# Mutations in a minibinder against TsaE

The target is the tRNA threonylcarbamoyladenosine biosynthesis protein TsaE from Verrucomicrobiota.

Target sequence: MDFEGAARRLRAGFVSSSAAEASGFAADFARTLPADFAISLSGDLGTGKTNFVKGIARGLGITETVKSPSFNIFCVYEIPGGGRLAHIDAYRLSSPEAFDNLLVDEVAPPPRILCVEWPEAVEPALPEIGARLKFSIGADGRHCVKLVD

Starting binder sequence: QIEYEERLARFRVVKDGKTVEREAELRVPADGSFGEAELDDVRAALKLSDDEKIRGLAFFSSGDIAVVL

The two are predicted to dock like this:
């Protein structure tokens, strides 16, 4: 699967029946990404944002346990073969300045894969976002991830 | 039961745009990596004062840990 194929499925709304199915797709998606790429993940609590990032990390070959970066912290993981994954949970960040104060570019300089959960309050401080993903739960209880550009 | 041990960790502490390298013993799960360290244990290892807040924490596969204050 190439990036255009993955993007097409995400634009249509990727529906999953399990956390493993969603993280498996995220791993496939991650393998299509250029080395310098940013993803925003919006959606309510429990809709699968962090599970998707765990899939991305696995697809990049990262073996460390990925956990939600809470309390105004972020986590950076080295990608085997070069580059970094930066995972940020902006839920508790109240402004673009609060995001700037994390100094992401100092600890994870480009090229890197950047994943930002809860991007809304910090949007003006984000770099160019290559994929804007919206997470939801459908009426049938299944999780959906949609690329909304 | 999670068993813990102390391991020597290499920190890159970023404060006010400056980076200082430090080594300190960090409490981690005995069968885990530095990425499984708890925030309070990082604070204790670096002997951070109450007014020093961790704003960012990066765990590198080399074993290095970046801490943004």
């Amino acid at each position: 699967m190439d990036f255009e194929g993955a993007a097409r499925r995400l634009r249509a709304g990727f529906v999953s029946s399990s956390a493993a199915e969603a993280s498996g797709f995220a791993a496939d998606f991650a393998r299509t990404l250029p080395a310098d790429f940013a993803i925003s993940l919006s959606g309510d609590l429990g809709t699968g944002k962090t599970n998707f990032v765990k899939g991305i990390a696995r697809g990049l070959g990262i073996t460390e346990t990925v956990k939600s970066p809470s309390f105004n912290i972020f986590c950076v993981y080295e990608i085997p073969g070069g580059g970094r994954l930066a995972h940020i949970d902006a839920y508790r960040l109240s402004s673009p300045e609060a995001f700037d104060n994390l100094l992401v570019d100092e600890v994870a300089p480009p090229p890197r894969i950047l994943c930002v959960e809860w991007p809304e309050a910090v949007e003006p401080a984000l770099p160019e976002i290559g994929a804007r993903l919206k997470f939801s739960i459908g009426a049938d209880g299944r999780h959906c991830v949609k690329l909304v550009d | 039961q999670i068993e813990y041990e102390e391991r020597l960790a290499r920190f890159r502490v970023v404060k006010d745009g400056k980076t200082v390298e430090r080594e300190a013993e960090l409490r981690v799960p005995a069968d885990g990596s530095f990425g499984e360290a708890e925030l309070d244990d990082v604070r204790a290892a670096l002997k951070l004062s109450d007014d020093e807040k961790i704003r960012g924490l990066a765990f590198f596969s080399s074993g290095d840990i970046a801490v943004v204050l």

All structures and binding outcomes described here are computed predictions, not experimental observations.

## Arg55Asn + Leu57Phe + Ala58Glu + Ser61Glu

This design is predicted to bind worse than the starting binder, which remains the template, the best design so far. The mutations make strand 3 and the following loop more negative, but neither binder is placed reliably enough to explain the loss.

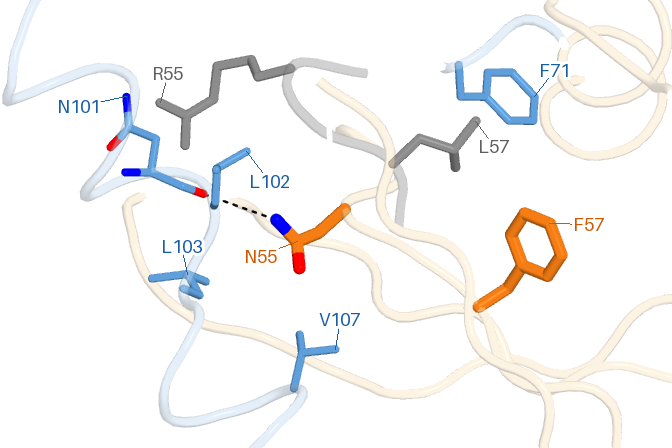
Arg55Asn and Leu57Phe near target Phe71, Asn101 and Leu103, with the old binder overlaid on the new pose, old side chains gray, new ones orange and target residues blue. In every panel, a dashed line is a polar contact in that particular model; the text follows the consensus of the predictions, so the two can differ.

## Val28Ile + Phe60Leu + Ser61Ala + Ala66Asn

Predicted binding is weaker. Strand 2 gains a methyl group, strand 3 loses an aromatic ring, the next loop loses a hydroxyl and strand 4 gains an amide. With no dependable model of the complex, the cause stays open.

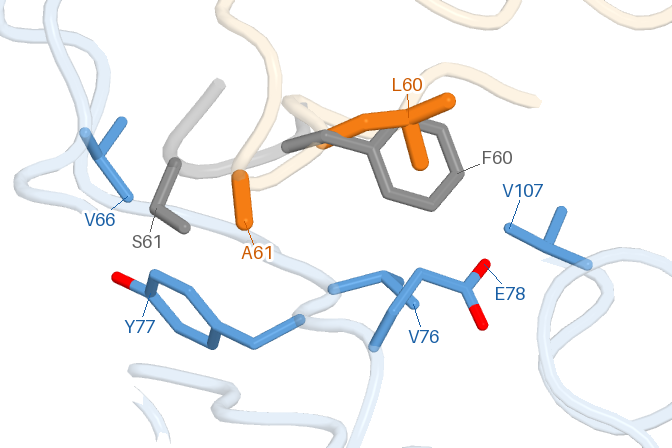
Phe60Leu and Ser61Ala, superimposed near target Val76, Tyr77 and Val107.

## Arg27Lys + Gly56Tyr + Leu57Val + Ser61Asp

These mutations are computed to be unfavorable. They combine conservative exchanges in strands 2 and 3 with a bulky ring at 56 and an acidic loop residue at 61. The binder's position remains too uncertain to assign contacts.

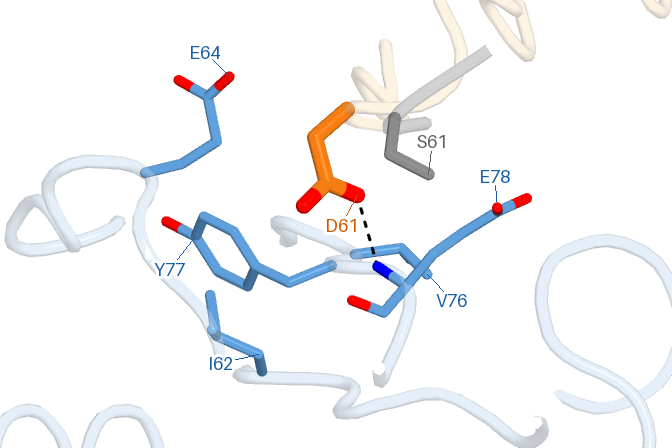
Ser61Asp beside target Glu64, Tyr77 and Glu78.

## Glu38Leu

Predicted affinity is essentially unchanged, and the starting template stays. Replacing a charge on helix 1 with a hydrophobic side chain does not, alone, settle the binder on the target.

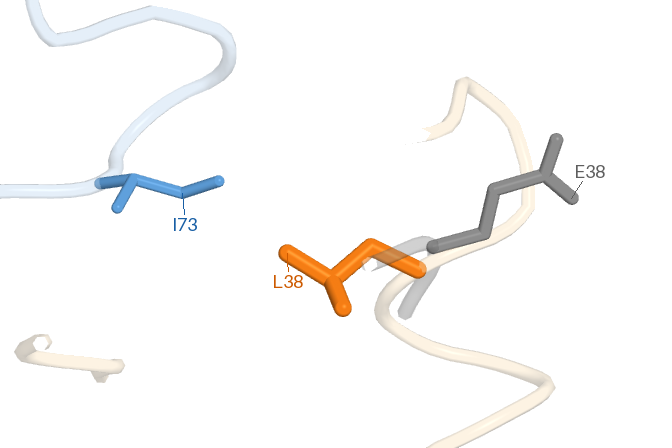
Glu38Leu, superimposed beside target Ile73.

## Arg12Met + Glu38Leu + Asp41Asn + Phe59Val

Predicted binding is far stronger, and this design becomes the template. A defined interface appears: Val59 in strand 3 forms backbone hydrogen bonds with target Phe74 and Val76, as neighboring strands do in a sheet, while Leu38 rests against target Ile73. Met12 in strand 1 and Asn41 in helix 1 make no consistent target contact.

Valine suits a strand, and leucine is a natural hydrophobic partner for isoleucine. Glu38Leu made little difference alone, however, so the gain needs at least one of the other mutations, and none can be singled out.

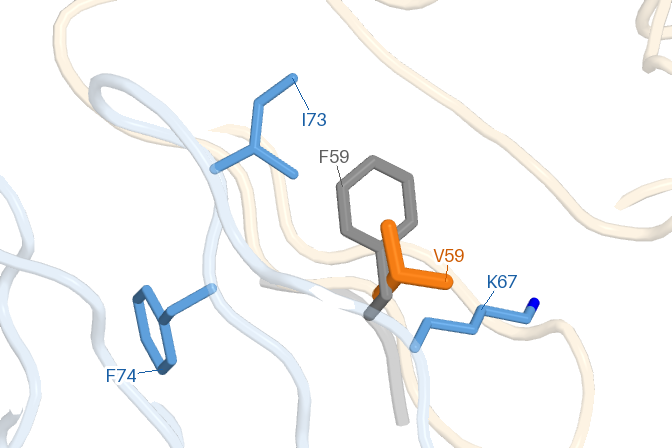
Phe59Val, superimposed near target Lys67, Ile73 and Phe74.

## Phe34Asp + Phe60Trp

Predicted affinity decreases sharply. In the template, loop residue Phe34 lies against target Lys67, Pro69, Ile73 and Cys75, and Phe60 in strand 3 covers target Val76 and Val107. The mutant has no reliable placement. Aspartate may be costly to bury on a largely nonpolar patch, and tryptophan may be too large for the site between the valines.

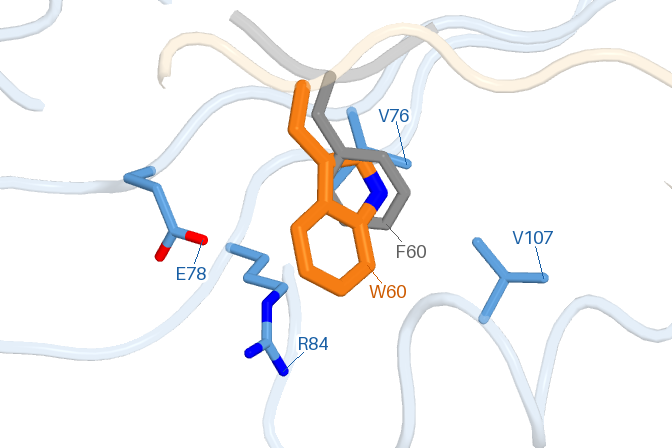
Phe60Trp among target Val76, Glu78, Arg84 and Val107.

## Val14Leu + Glu36Gln

This pair is predicted to boost binding and is carried forward. In strand 1, Val14 grazes target Leu103 and Glu106, and the longer leucine also reaches target Val107. On helix 1, Gln36 touches target Phe71 more lightly than glutamate does, while binder Leu39 gains packing against target Asn72. Either added hydrophobic reach or a reseated helix could account for the gain.

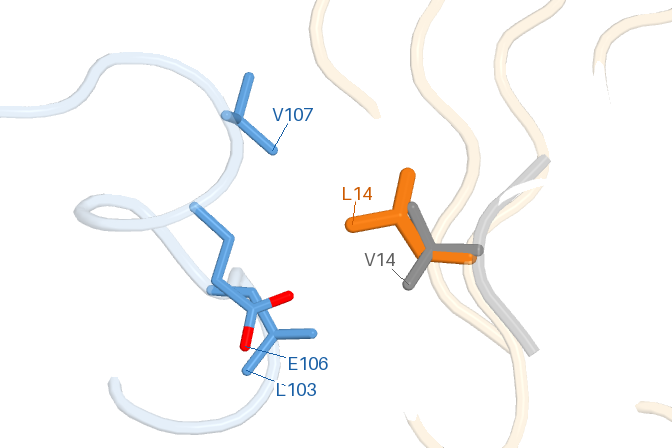
Val14Leu near target Leu103, Glu106 and Val107.

## Leu14Glu + Arg55Tyr + Leu57Gln + Val59Ile

The design is predicted to bind much worse, and its position becomes uncertain. Three mutations fall on strand 3, where Arg55 hydrogen-bonds to target Asn72 and Asn101, and Leu57 and Val59 pair with the target backbone. Leu57 also packs against target Ile73. Polar glutamine there, or a glutamate at 14 near target Glu106, could be disruptive, though the effects cannot be separated.

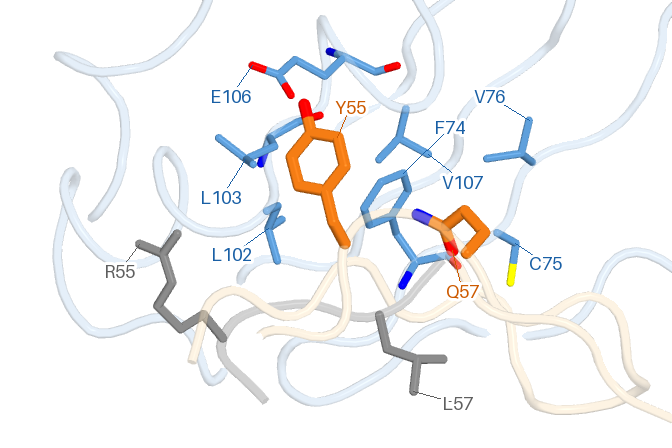
Arg55Tyr and Leu57Gln, overlaid on the template's pose near target Phe74, Leu102 and Leu103.

## Gln36Ser

Predicted binding is much weaker. Both residues only brush target Phe71, but with serine, binder Leu38 loses its packing against target Ile73, as does Leu39 against target Asn72. Position 36 may therefore influence how the helix sits, perhaps because serine favors helices less than glutamine or glutamate does.

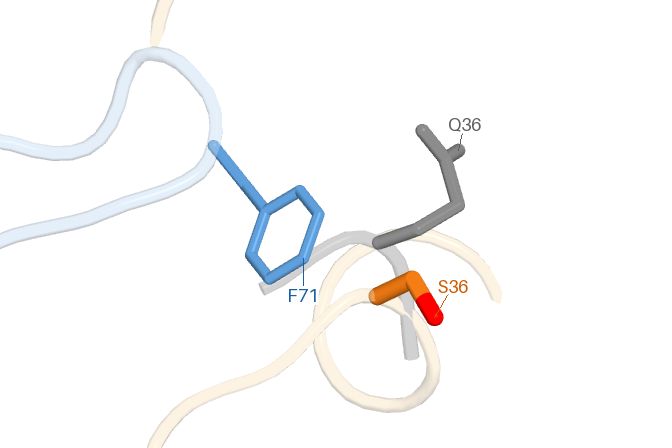
Gln36Ser beside target Phe71.

## Ala58Met + Val59Lys

Together these mutations are computed to be highly unfavorable, leaving no well-defined complex. In the template, Ala58 sits against target Phe74, and Val59 pairs with the target strand. Methionine at 58 may crowd the ring, or lysine may bring a charge too close to nonpolar surface.

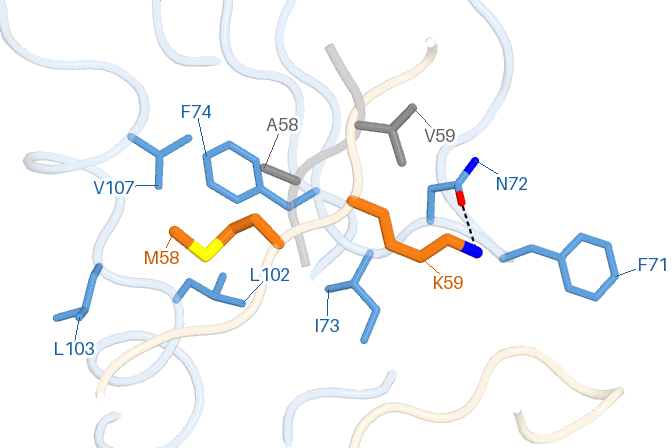
Ala58Met and Val59Lys near target Ile73, Phe74 and Leu102.

## Gly56Ala + Phe60Ala

This combination is predicted to diminish binding greatly, and the binder loses its defined position. Gly56 in strand 3 lightly contacts target Asn72, Asn101 and Leu102, where even a methyl group might intrude. Alanine at 60 also removes the ring covering target Val76 and Val107. Either change could be responsible.

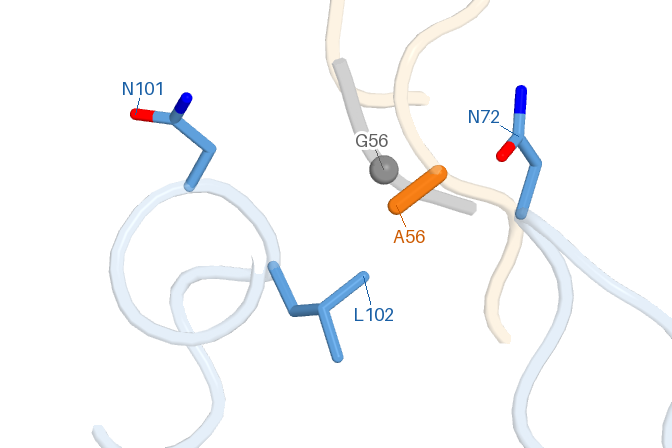
Gly56Ala beside target Asn72, Asn101 and Leu102.

## Ala66Leu

Predicted affinity decreases steeply. Ala66 in strand 4 fits against target Val107, whereas the leucine mutant cannot be placed with confidence. The likely problem is space: a hydrophobic contact does not necessarily have room for a larger hydrophobic residue.

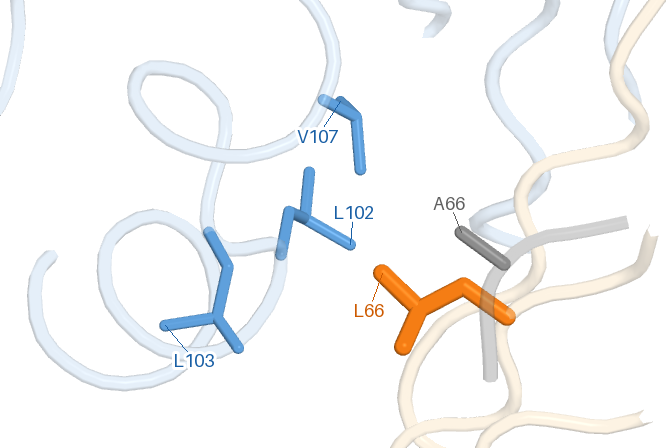
Ala66Leu facing target Leu102, Leu103 and Val107.

## Phe34Leu + Leu38Trp + Ile54Tyr + Arg55Thr

The mutant is predicted to bind far worse. Leu34 keeps target Ile73 and gains a backbone hydrogen bond to target Ser70, but gives up the ring's contacts with target Lys67 and Cys75. Trp38 still meets target Ile73. Loop residue 54 loses its backbone hydrogen bond to target Asn72, and binder Leu39 loses its packing there. Thr55 hydrogen-bonds to target Asn72 and Asn101 but lacks arginine's packing on the latter. These scattered losses plausibly add up.

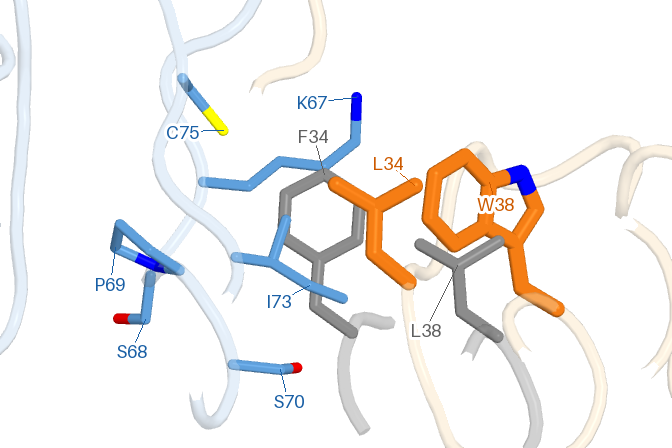
Phe34Leu and Leu38Trp near target Lys67, Ser70, Ile73 and Cys75.

## Phe34Tyr

Predicted affinity increases, and Tyr34 enters the template. The ring preserves the packing against target Lys67, Ile73 and Cys75, and its backbone now hydrogen-bonds with that of target Ser68 and Ser70. Binder Gly32 also pairs with target Ser68. Because the new bonds involve the main chain, the hydroxyl may act indirectly, by shifting the binder loop into register with the target loop.

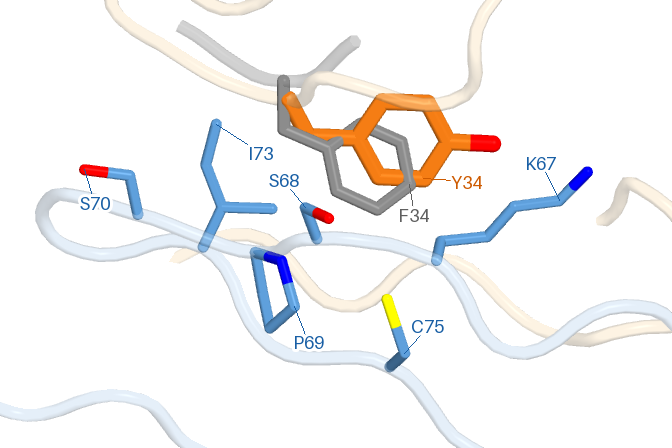
Phe34Tyr among target Lys67, Ser68, Ser70, Ile73 and Cys75.

## Phe60Met

This mutation is computed to be unfavorable. Methionine contacts the same target residues as phenylalanine, Val76 and Val107, so no lost partner explains the result. A flat, rigid ring may simply cover them better than a flexible chain.

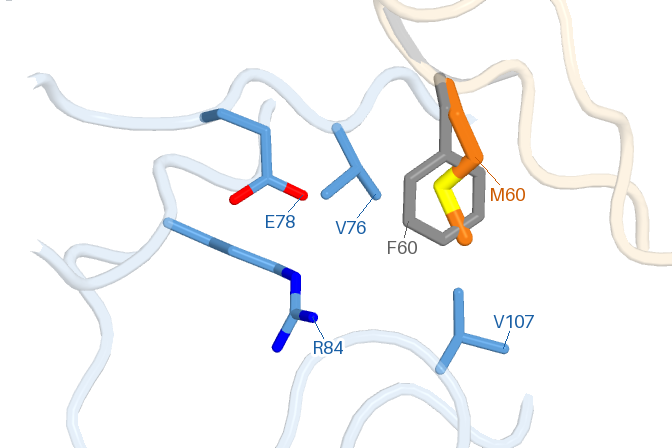
Phe60Met beside target Val76 and Val107.

## Ser61Trp

Predicted binding is far weaker. Ser61, just beyond strand 3, tucks against target Glu64 and Tyr77 and hydrogen-bonds to the backbone of target Val76 and Glu78. With tryptophan, no reliable complex emerges. The indole probably does not fit, and it cannot reproduce the geometry of serine's hydroxyl.

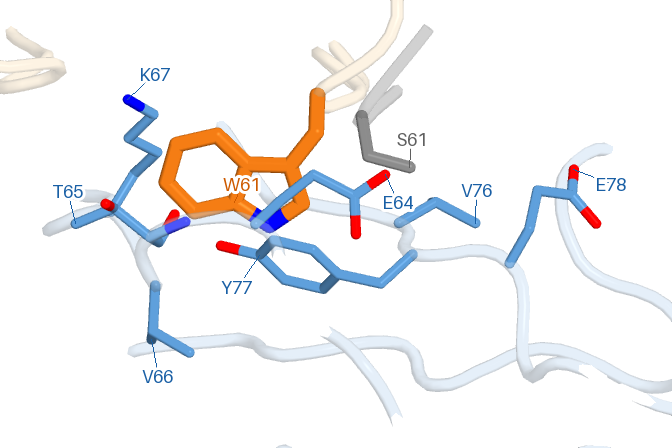
Ser61Trp, overlaid on the template's pose near target Glu64, Val76, Tyr77 and Glu78.

## Ser33Thr + Val59Met

The design is predicted to bind better and becomes the template. Thr33, like serine, only skims target Ser68 from its loop, and Met59 retains the backbone hydrogen bonds to target Phe74 and Val76. These unchanged contacts do not explain the gain, but they show that strand pairing does not require a branched side chain at 59.

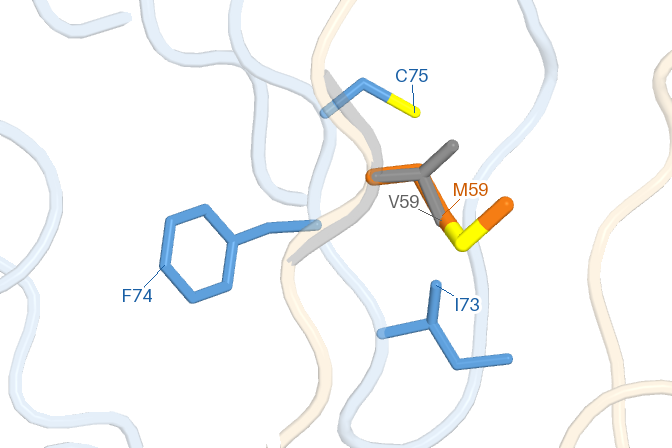
Val59Met near target Ile73, Phe74 and Cys75.

## Gly32Phe

The mutation is predicted to diminish binding and is not kept. Phe32 preserves the loop's backbone bond to target Ser68 and adds packing against target Thr65, but binder Leu39 loses its contact with target Asn72. Glycine's flexibility may let the loop and helix seat together, which would outweigh an extra peripheral contact.

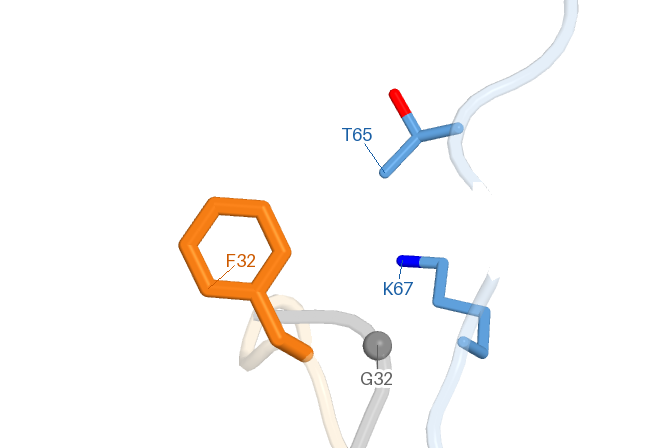
Gly32Phe beside target Thr65 and Lys67.

## The resulting binder and the target's preferences

The best design overall carries Arg12Met + Val14Leu + Ser33Thr + Phe34Tyr + Glu36Gln + Glu38Leu + Asp41Asn + Phe59Met. It is predicted to bind far better than the starting binder, through a confidently modelled interface.

Final binder sequence: QIEYEERLARFMVLKDGKTVEREAELRVPADGTYGQALLDNVRAALKLSDDEKIRGLAMFSSGDIAVVL

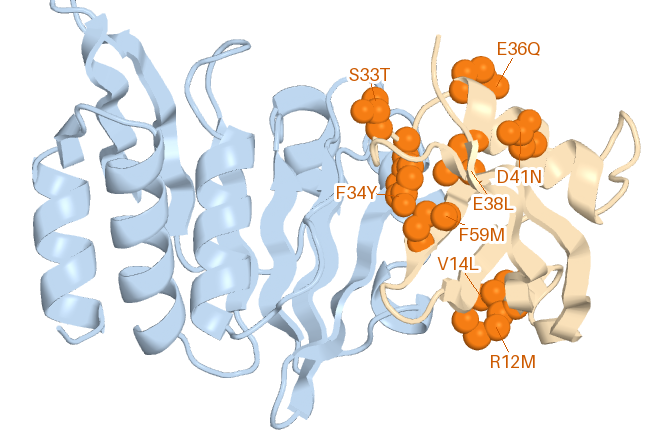
The final complex, with the target pale blue, the binder pale orange and side chains that differ from the start as orange spheres.

The predictions favor a binder whose residues 57, 59 and 61 pair with the target backbone from Asn72 to Val76, preceded by Ile54 and Arg55 bonding to target Asn72. Nonpolar side chains flank this pairing: Leu57 on target Ile73, Ala58 on target Phe74, Phe60 on target Val76 and Val107, and Ala66 and Val68 on target Val107 and Leu103, respectively. Methionine or valine suits position 59, and a small serine suits 61.

Against the target's Lys67 to Asn72 loop and nearby Ile73, the models favor Gly32, an aromatic residue at 34, preferably tyrosine, and a helix presenting Gln36, Leu38 and Leu39.

Single mutations argue against bulk at 32, 61 and 66, serine at 36 and methionine at 60. Charges at 34 or 59, a polar residue at 57 and larger residues at 56 or 58 also appear disfavored, although that evidence comes only from combined mutations.